# Shaping a minibinder for a Hymenobacter GNAT family N-acetyltransferase

The target is a GNAT family N-acetyltransferase from Hymenobacter.

Target sequence: MVEVNDVGFLKAFHWFIPGVQDVPDVFAVAAADFSQKPQLLAYLEQCPELVGFMDRLFDEEGNEIGSFAIHTDGEWVWPSYAGHYLTRPGYRLQDERFLRRVAERGFAVPTLSSEAARALLQRYLEFSKTGRW

Starting minibinder: SEFEEEVRAFMEIIFELHIEITKIALDDPKLGAKLRSELREFAKEELKRLREEAGEGDEEELEEAEDFFIPIFGGFPQ

Predicted starting complex, target first:
């Protein structure tokens, strides 16, 4: 059974996730840079978009991040801005299960079948109603 | 209020349709694009009707609906 997990959302763009008031601290803990960080950043960017939006995102300093989208590798979901914050020195994803799993796969970007994507889209719709995966 | 509930229901319907169109686009990108365009026009027209129905004190709900659509459609031209 494939576990689907959310790696976090920033409050500034949680307009459609009722009940989510705070940014998860997935990005909060400073850590030394690690040698696989470039591969992780590429993986986050290259994995399929599950659902796209037209909005352009800006961080708290007014820097443009890019278009908002939800990405997936079939087992995890994340917002398109995750990579932006992970480029900052000392930021990392706190959920070690994610990095460990991706590294075990050699940072290989998967293909996502239409059937799997459709199921994830339905779960995302339910998430938008409840705030829970 | 009844108006507040109507606006919220409208936003929920638009988001649900956006997700369903995204599912369709998985197998038929051209149909997905066409339906996205039609959804945008429907949302624009419906928002216009809601503005016509609004009374004093309803401005906040309309502003919320307009802000909701910026992420989906990039806003509506005035």
């Amino acid at each position: 059974m494939v576990e689907v997990n959310d790696v976090g959302f920033l409050k500034a763009f949680h307009w459609f996730i009722p009940g989510v008031q705070d940014v998860p601290d997935v990005f909060a803990v400073a850590a030394a840079d690690f040698s696989q960080k470039p591969q992780l950043l590429a993986y986050l960017e290259q994995c399929p978009e599950l659902v796209g939006f037209m909005d352009r995102l800006f961080d708290e300093e007014g820097n443009e991040i890019g278009s908002f989208a939800i990405h997936t590798d079939g087992e995890w979901v994340w917002p398109s801005y995750a990579g932006h914050y992970l480029t900052r020195p000392g930021y990392r994803l706190q959920d070690e299960r994610f990095l460990r799993r991706v590294a075990e796969r050699g940072f290989a970007v998967p293909t996502l079948s239409s059937e799997a994507a459709r199921a994830l889209l339905q779960r995302y719709l339910e998430f938008s109603k409840t705030g829970r995966w | 209020s009844e108006f507040e509930e109507e606006v919220r229901a409208f936003m929920e319907i638009i988001f649900e349709l956006h997700i369903e169109i995204t599912k369709i686009a998985l197998d038929d990108p051209k149909l997905g694009a066409k339906l996205r365009s039609e959804l945008r026009e429907f949302a624009k027209e419906e928002l216009k009707r809601l503005r016509e129905e609004a009374g004093e004190g309803d401005e906040e709900e309309l502003e919320e609906a307009e802000d909701f659509f910026i992420p989906i459609f990039g806003g509506f031209p005035q």

Every structure and outcome here is computed, and none has been measured in the laboratory.

## 1. I70→K

How would I70→K change the binder's engagement with the target?

Result: It greatly weakens predicted engagement. On the binder's third helix, I70 only grazes target M54 and D55, yet with lysine no reliable complex emerges. Such light contact does not explain the loss. The starting design remains the incumbent, the best design so far, on which the next step builds.

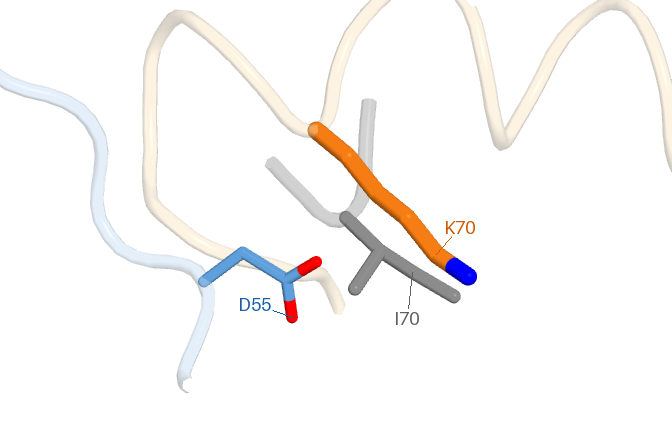
I70→K is overlaid on the earlier pose near target D55, with the old side chain gray, the new one orange and the target residue blue. Here and below, any dashes link polar atoms that lie close in one sampled model; the text follows the consensus of the predictions, so the two can differ.

## 2. F15→I/K23→R

Suppose F15→I/K23→R were present. Would this design become a poorer binder?

Result: Yes, a far poorer one is predicted, with no dependable placement. Both positions lie on the binder's first helix. F15 rests against target F16, F53, Y124, L125 and S128, while K23 lies along target R118 and L121 and hydrogen-bonds to Q122. Isoleucine preserves hydrophobicity and arginine preserves charge, so shape may matter at either site.

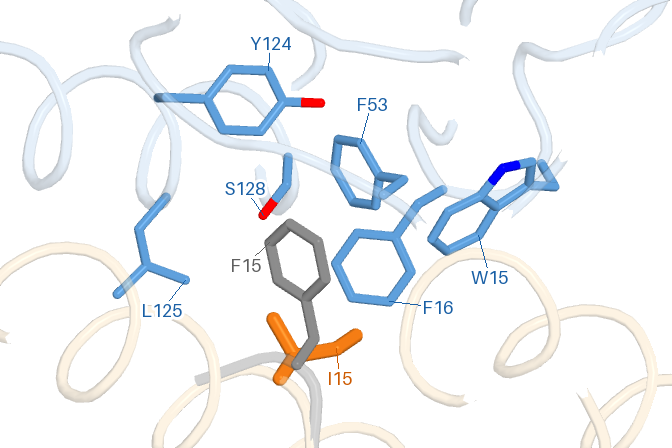
F15→I is overlaid on the earlier pose among target W15, F16, F53, Y124, L125 and S128.

## 3. I19→P/F68→L

Should we expect I19→P/F68→L to boost binding?

Result: No, expect a steep decline. Binder I19 normally meets target L121, Y124 and L125, and binder F68 meets target W15, but the variant cannot be placed with confidence. Proline lacks the backbone NH that a helix uses and may distort the first helix. Losing the aromatic ring at position 68 could also contribute.

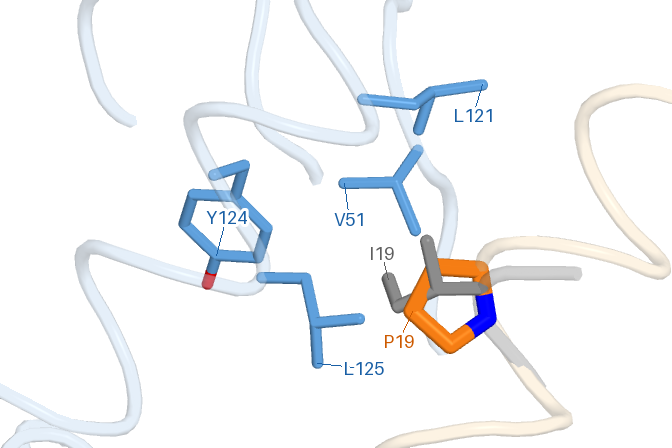
I19→P is overlaid on the earlier pose beside target V51, L121, Y124 and L125.

## 4. M11→R/H18→Y

In the computational model, does M11→R/H18→Y tighten or loosen the complex?

Result: It tightens the modelled complex, and both mutations enter the incumbent. Like histidine, tyrosine at binder position 18 hydrogen-bonds to the backbone of target G52 and leans on F53. Position 11 has no lasting target contact before or after. Binder P71 gains contact with target F53 but loses its backbone hydrogen bond to D55. The larger ring may fit better, though neither mutation is tested alone.

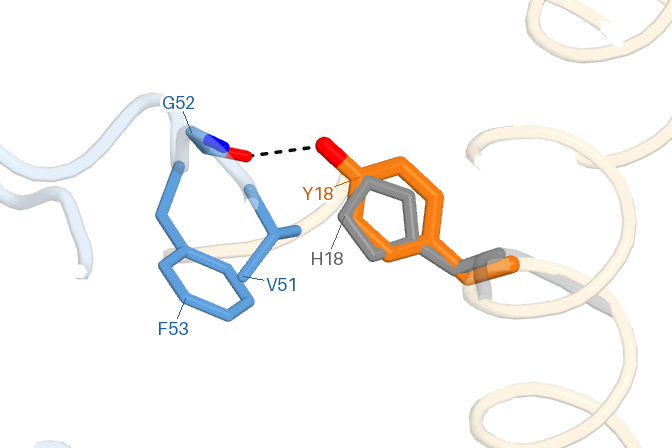
H18→Y is shown beside target V51, G52 and F53.

## 5. K23→A/L35→S

Suppose we swap in K23→A/L35→S. Would that be an upgrade for binding?

Result: No, a large predicted downgrade, with no credible bound arrangement. Alanine is probably too short to replace binder K23 against target R118, L121 and Q122, and its side chain cannot hydrogen-bond. L35, on the binder's second helix, has no persistent target contact, but a polar serine there might unsettle the fold.

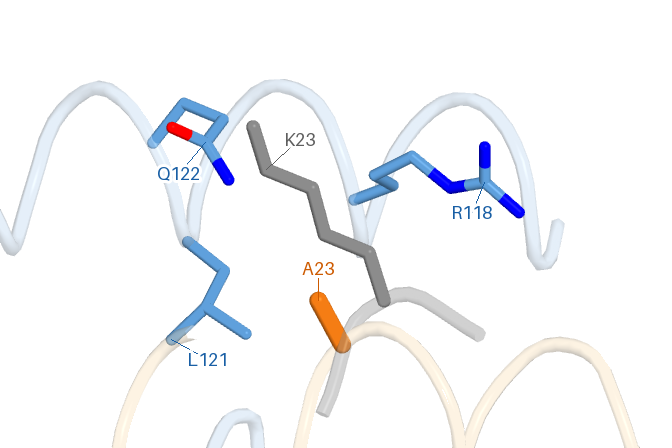
K23→A is shown with target R118, L121 and Q122.

## 6. F15→Y

What verdict would you give F15→Y for binding the target?

Result: Unfavourable; predicted binding falls sharply. The added hydroxyl brings hydrogen bonds to target Y124 and the backbone of target F16, but the ring no longer packs against Y124, L125 and S128. Binder P71 also leaves target F53. This largely hydrophobic site seems to value close packing over new hydrogen bonds, perhaps because burying a hydroxyl means stripping away its water.

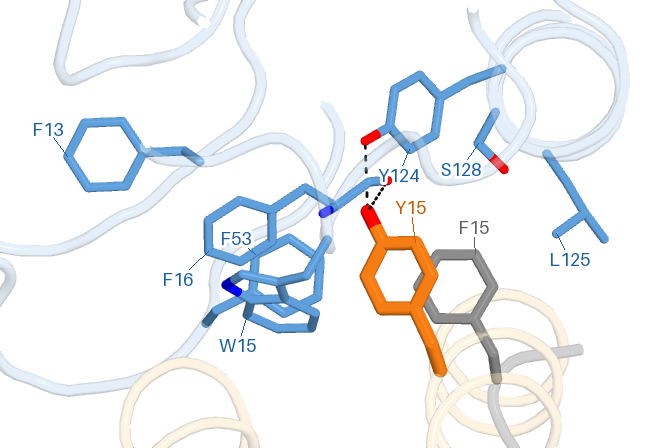
F15→Y is shown among target F16, F53, Y124, L125 and S128.

## 7. E16→I/K23→I

How would E16→I/K23→I change engagement with the target?

Result: It weakens modelled engagement severely. Binder position 16 loses its salt bridge to target K129 and its contact with L125, though it still touches K129. Position 23 keeps target L121 and Q122 as neighbours but loses R118 and the Q122 hydrogen bond. Packing also rearranges around binder F15 and I19. Either lost polar interaction could matter.

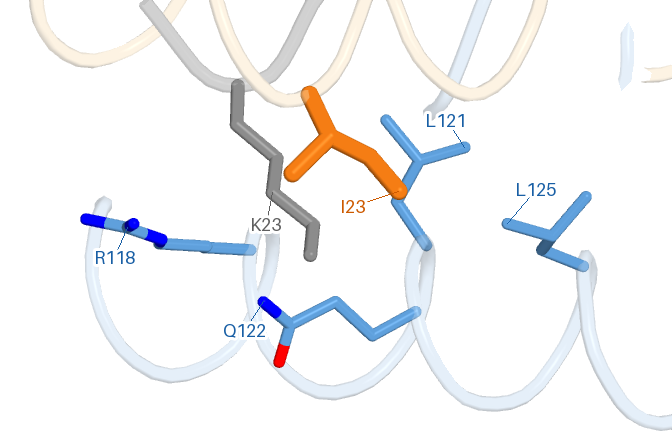
K23→I is shown with target R118, L121, Q122 and L125.

## 8. K23→Y

Suppose K23→Y were present. Would the design bind more poorly?

Result: Yes, much more poorly in the prediction. Tyrosine still meets target R118 and L121 but loses Q122, and the binder shifts. New contacts form with target M54, while binder F15 parts from target F53 and S128, and binder E16 from target L125. A rigid ring here appears to disturb the seating of the first helix.

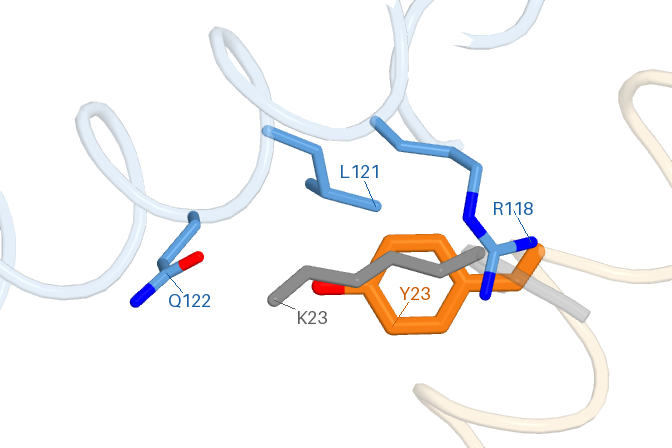
K23→Y is shown with target R118, L121 and Q122.

## 9. F15→D

Should we expect F15→D to boost binding?

Result: No, expect a major decline, with no trustworthy pose. Aspartate removes the ring that lies against target F53, Y124, L125 and S128. It offers those mostly nonpolar neighbours a short, charged group that is probably costly to bury.

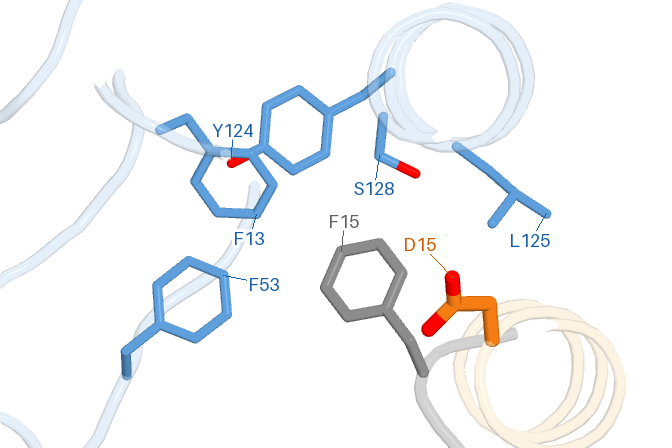
F15→D is overlaid on the earlier pose among target F13, F53, Y124, L125 and S128.

## 10. Y18→W/F73→L

Does Y18→W/F73→L tighten or loosen the modelled complex?

Result: It loosens the modelled complex, so the incumbent from step 4 stays. Tryptophan retains the hydrogen bond to the target G52 backbone and the contact with F53. Binder position 73 merely brushes target M54 with either side chain, and binder I70 gains packing against target D55. These contacts leave the decline unexplained.

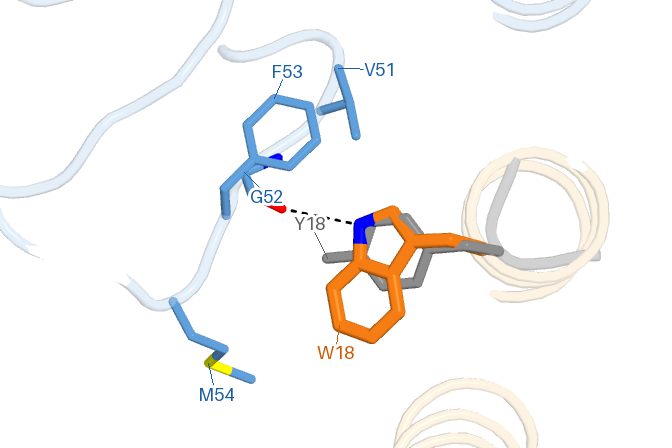
Y18→W is shown beside target V51, G52, F53 and M54.

## 11. L26→I/D67→K

Suppose we swap in L26→I/D67→K. Would that be an upgrade?

Result: Yes, a predicted upgrade, and both mutations are carried forward. On the first helix, I26 keeps target A117 and R118 and adds S114. On the third, K67 reaches target W15, where aspartate had no regular partner; lysine's long chain and positive charge generally suit an aromatic face. Binder P71 and I72 also gain backbone hydrogen bonds to target D55 and M54, respectively. Either mutation, or both, may be responsible.

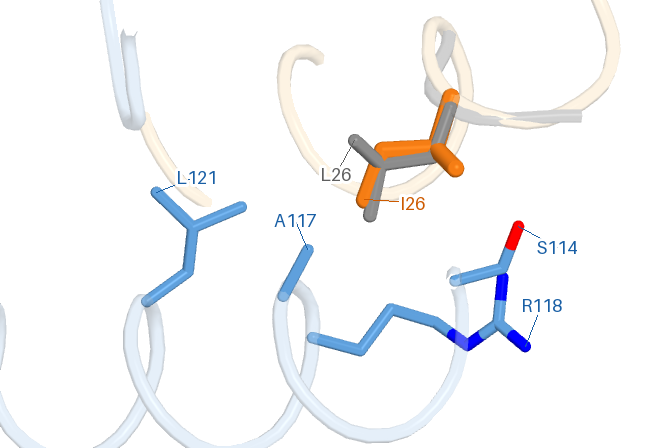
L26→I is shown with target S114, A117, R118 and L121.

## 12. P71→M

What verdict would you give P71→M?

Result: Favourable; computed binding goes up, and M71 joins the incumbent. This third-helix position keeps its backbone hydrogen bond with target D55 and its contact with the target's F68, and now also reaches target W15 and F16. Flexible, nonpolar methionine plausibly fills this aromatic patch better than compact proline. Binder R11 and E64 gain packing on target F16 and W15, respectively, although some packing on target M54 is lost.

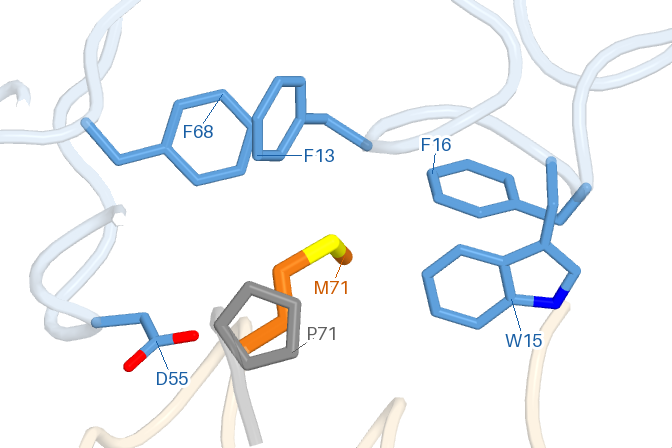
P71→M is shown among target F13, W15, F16, D55 and F68.

## 13. K23→T/E64→L

How would K23→T/E64→L change the binder's engagement?

Result: It weakens predicted engagement. The short threonine touches only target R118, giving up L121 and Q122. On the third helix, leucine still lies against target W15 but cannot reproduce the hydrogen bond that binder E64 makes to it. Each mutation removes a hydrogen bond, so the cost cannot be assigned to one.

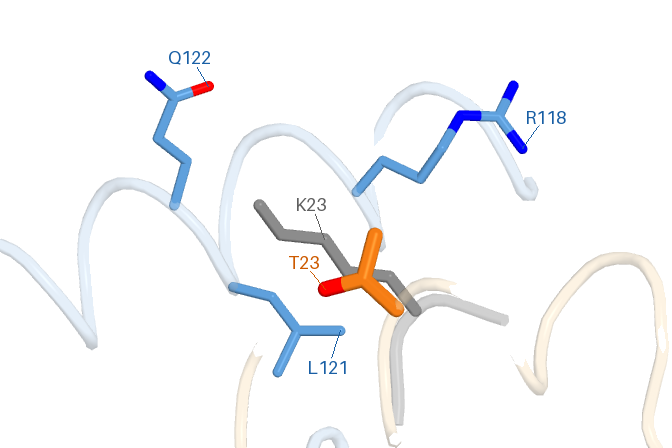
K23→T is shown with target R118, L121 and Q122.

## 14. Y18→L/F68→I

Suppose Y18→L/F68→I were present. Would this be a poorer binder?

Result: No, it is predicted to be about as good, and the incumbent is retained. Binder L18 still covers target V51 and F53, and binder I68 still meets target W15 and F16. Position 18 loses its hydrogen bond to the target G52 backbone, but binder R36 gains one, possibly compensating. Neither ring appears essential while nonpolar packing survives.

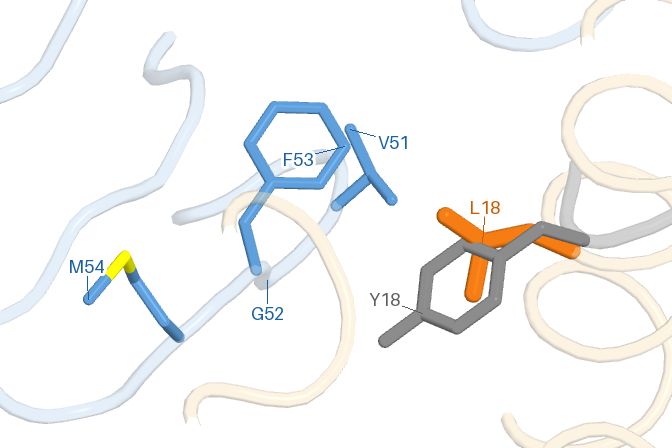
Y18→L is shown beside target V51, G52, F53 and M54.

## 15. F15→A/Y18→R

Should we expect a boost from F15→A/Y18→R?

Result: No, expect a large drop, with no convincing complex. Alanine removes the ring that spans target F16, F53, Y124, L125 and S128, while arginine puts a charge where binder Y18 meets nonpolar target V51 and F53. An unfilled space, a poorly accommodated charge or both could account for it.

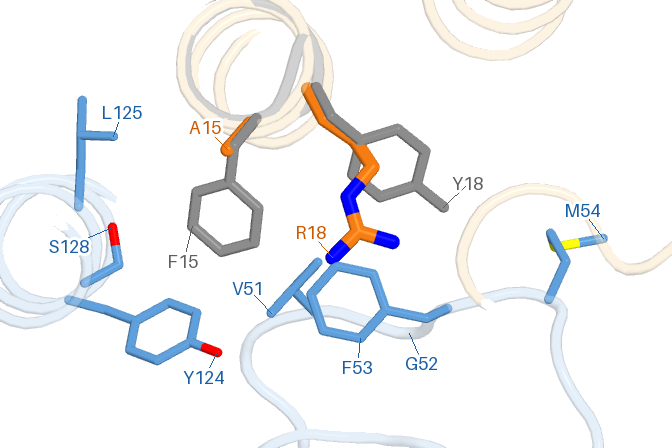
F15→A/Y18→R is overlaid on the earlier pose near target V51, G52, F53, Y124, L125 and S128.

## 16. F15→R/F68→M

In the model, does F15→R/F68→M tighten or loosen the complex?

Result: It greatly loosens the modelled complex, and the binder adopts a different pose. Binder R15 touches target K129 in place of phenylalanine's partners, and binder position 68 loses its hold on target W15 and F16. Given the earlier substitutions at position 15, arginine is the likelier cause, though this pair cannot prove it.

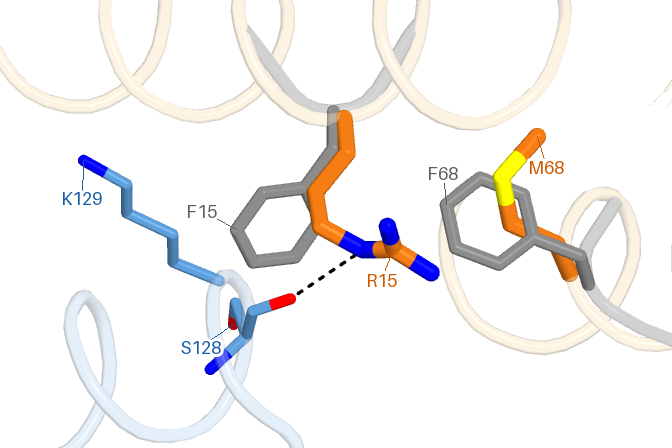
F15→R/F68→M is shown with target S128 and K129, the old binder overlaid on the new pose.

## 17. K23→W

Suppose we swap in K23→W. Is that an upgrade for binding?

Result: No, a severe predicted downgrade. Tryptophan touches target R118, L121 and Q122 just as lysine does, but makes no hydrogen bond to Q122. Binder E64 also loses packing against target W15. Touching the same neighbours seems insufficient, which suggests that lysine's slender chain and charged tip matter.

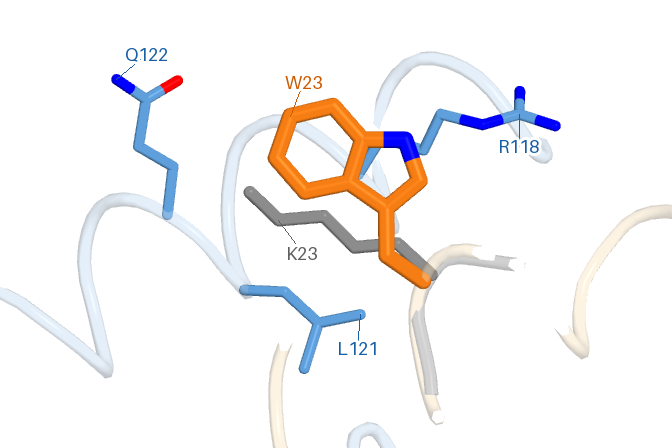
K23→W is shown with target R118, L121 and Q122.

## 18. I26→M/E64→I

What verdict would you give I26→M/E64→I?

Result: Unfavourable; computed binding drops a long way. Binder M26 keeps target A117 but trades S114 and R118 for L121. Binder I64 touches target W15 without glutamate's hydrogen bond. Packing also lapses between binder K23 and target Q122, and between binder F68 and target W15, so the damage may arise on either helix.

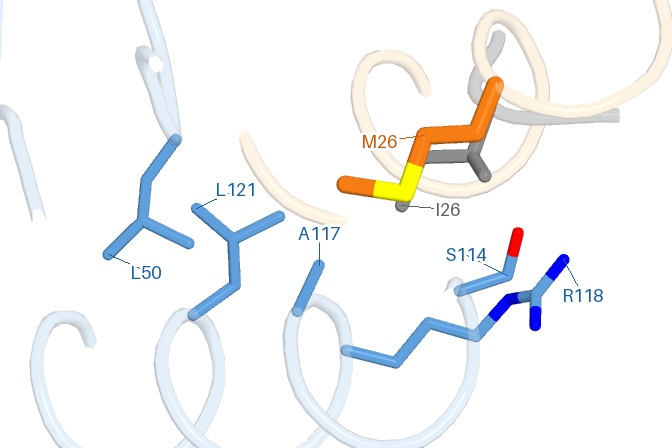
I26→M is shown with target L50, S114, A117, R118 and L121.

## 19. E20→D

How would E20→D change engagement with the target?

Result: It leaves predicted engagement essentially unchanged, and the incumbent stands. On the first helix, E20 only skims target Q122, and the shorter aspartate makes no sustained contact. Trimming a peripheral side chain while keeping its charge apparently costs little.

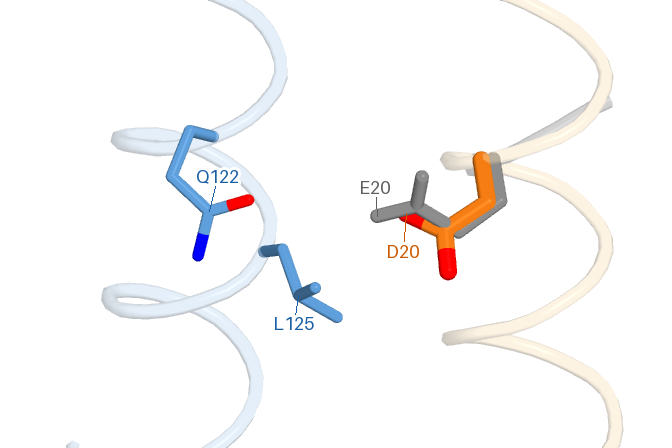
E20→D is shown near target Q122 and L125.

## What the target wants from a binder

The best design is the incumbent from step 12, carrying M11→R/H18→Y/L26→I/D67→K/P71→M. It is predicted to bind far better than the start, with a confidently modelled interface.

Final sequence: SEFEEEVRAFREIIFELYIEITKIAIDDPKLGAKLRSELREFAKEELKRLREEAGEGDEEELEEAEKFFIMIFGGFPQ

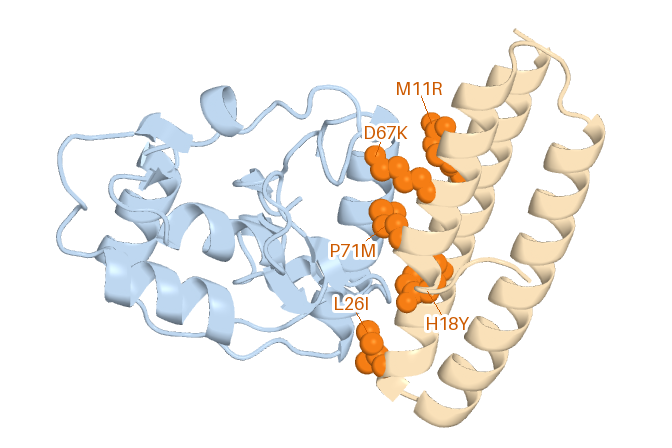
The final complex shows the target in pale blue and the binder in pale orange, with side chains that differ from the start as orange spheres.

On the binder's first helix, the predictions favour phenylalanine at 15, among target F16, F53, Y124 and L125, and lysine at 23, lying along target R118 and L121 to hydrogen-bond with Q122. Every variant that replaces either fares worse, including the single mutations. Around them, the favoured design has I19 and T22 against target V51 and L121, isoleucine at 26, and acidic E16 and D27 paired with target K129 and R118. Position 18 suits tyrosine against target V51 and F53, with leucine tolerated alongside F68→I.

On the third helix, the predictions favour covering target W15 and F16. Methionine at 71 is the one gain traced to a single mutation. It is accompanied by a hydrophobic residue at 68, lysine at 67, a hydrogen-bonding glutamate at 64, and backbone hydrogen bonds from positions 71 and 72 to target D55 and M54.

The predictions disfavour added polarity at binder position 15 and bulky rings at 23. Paired mutations also caution against shortening either side chain, putting proline at 19, or replacing E16 or E64 with purely nonpolar residues.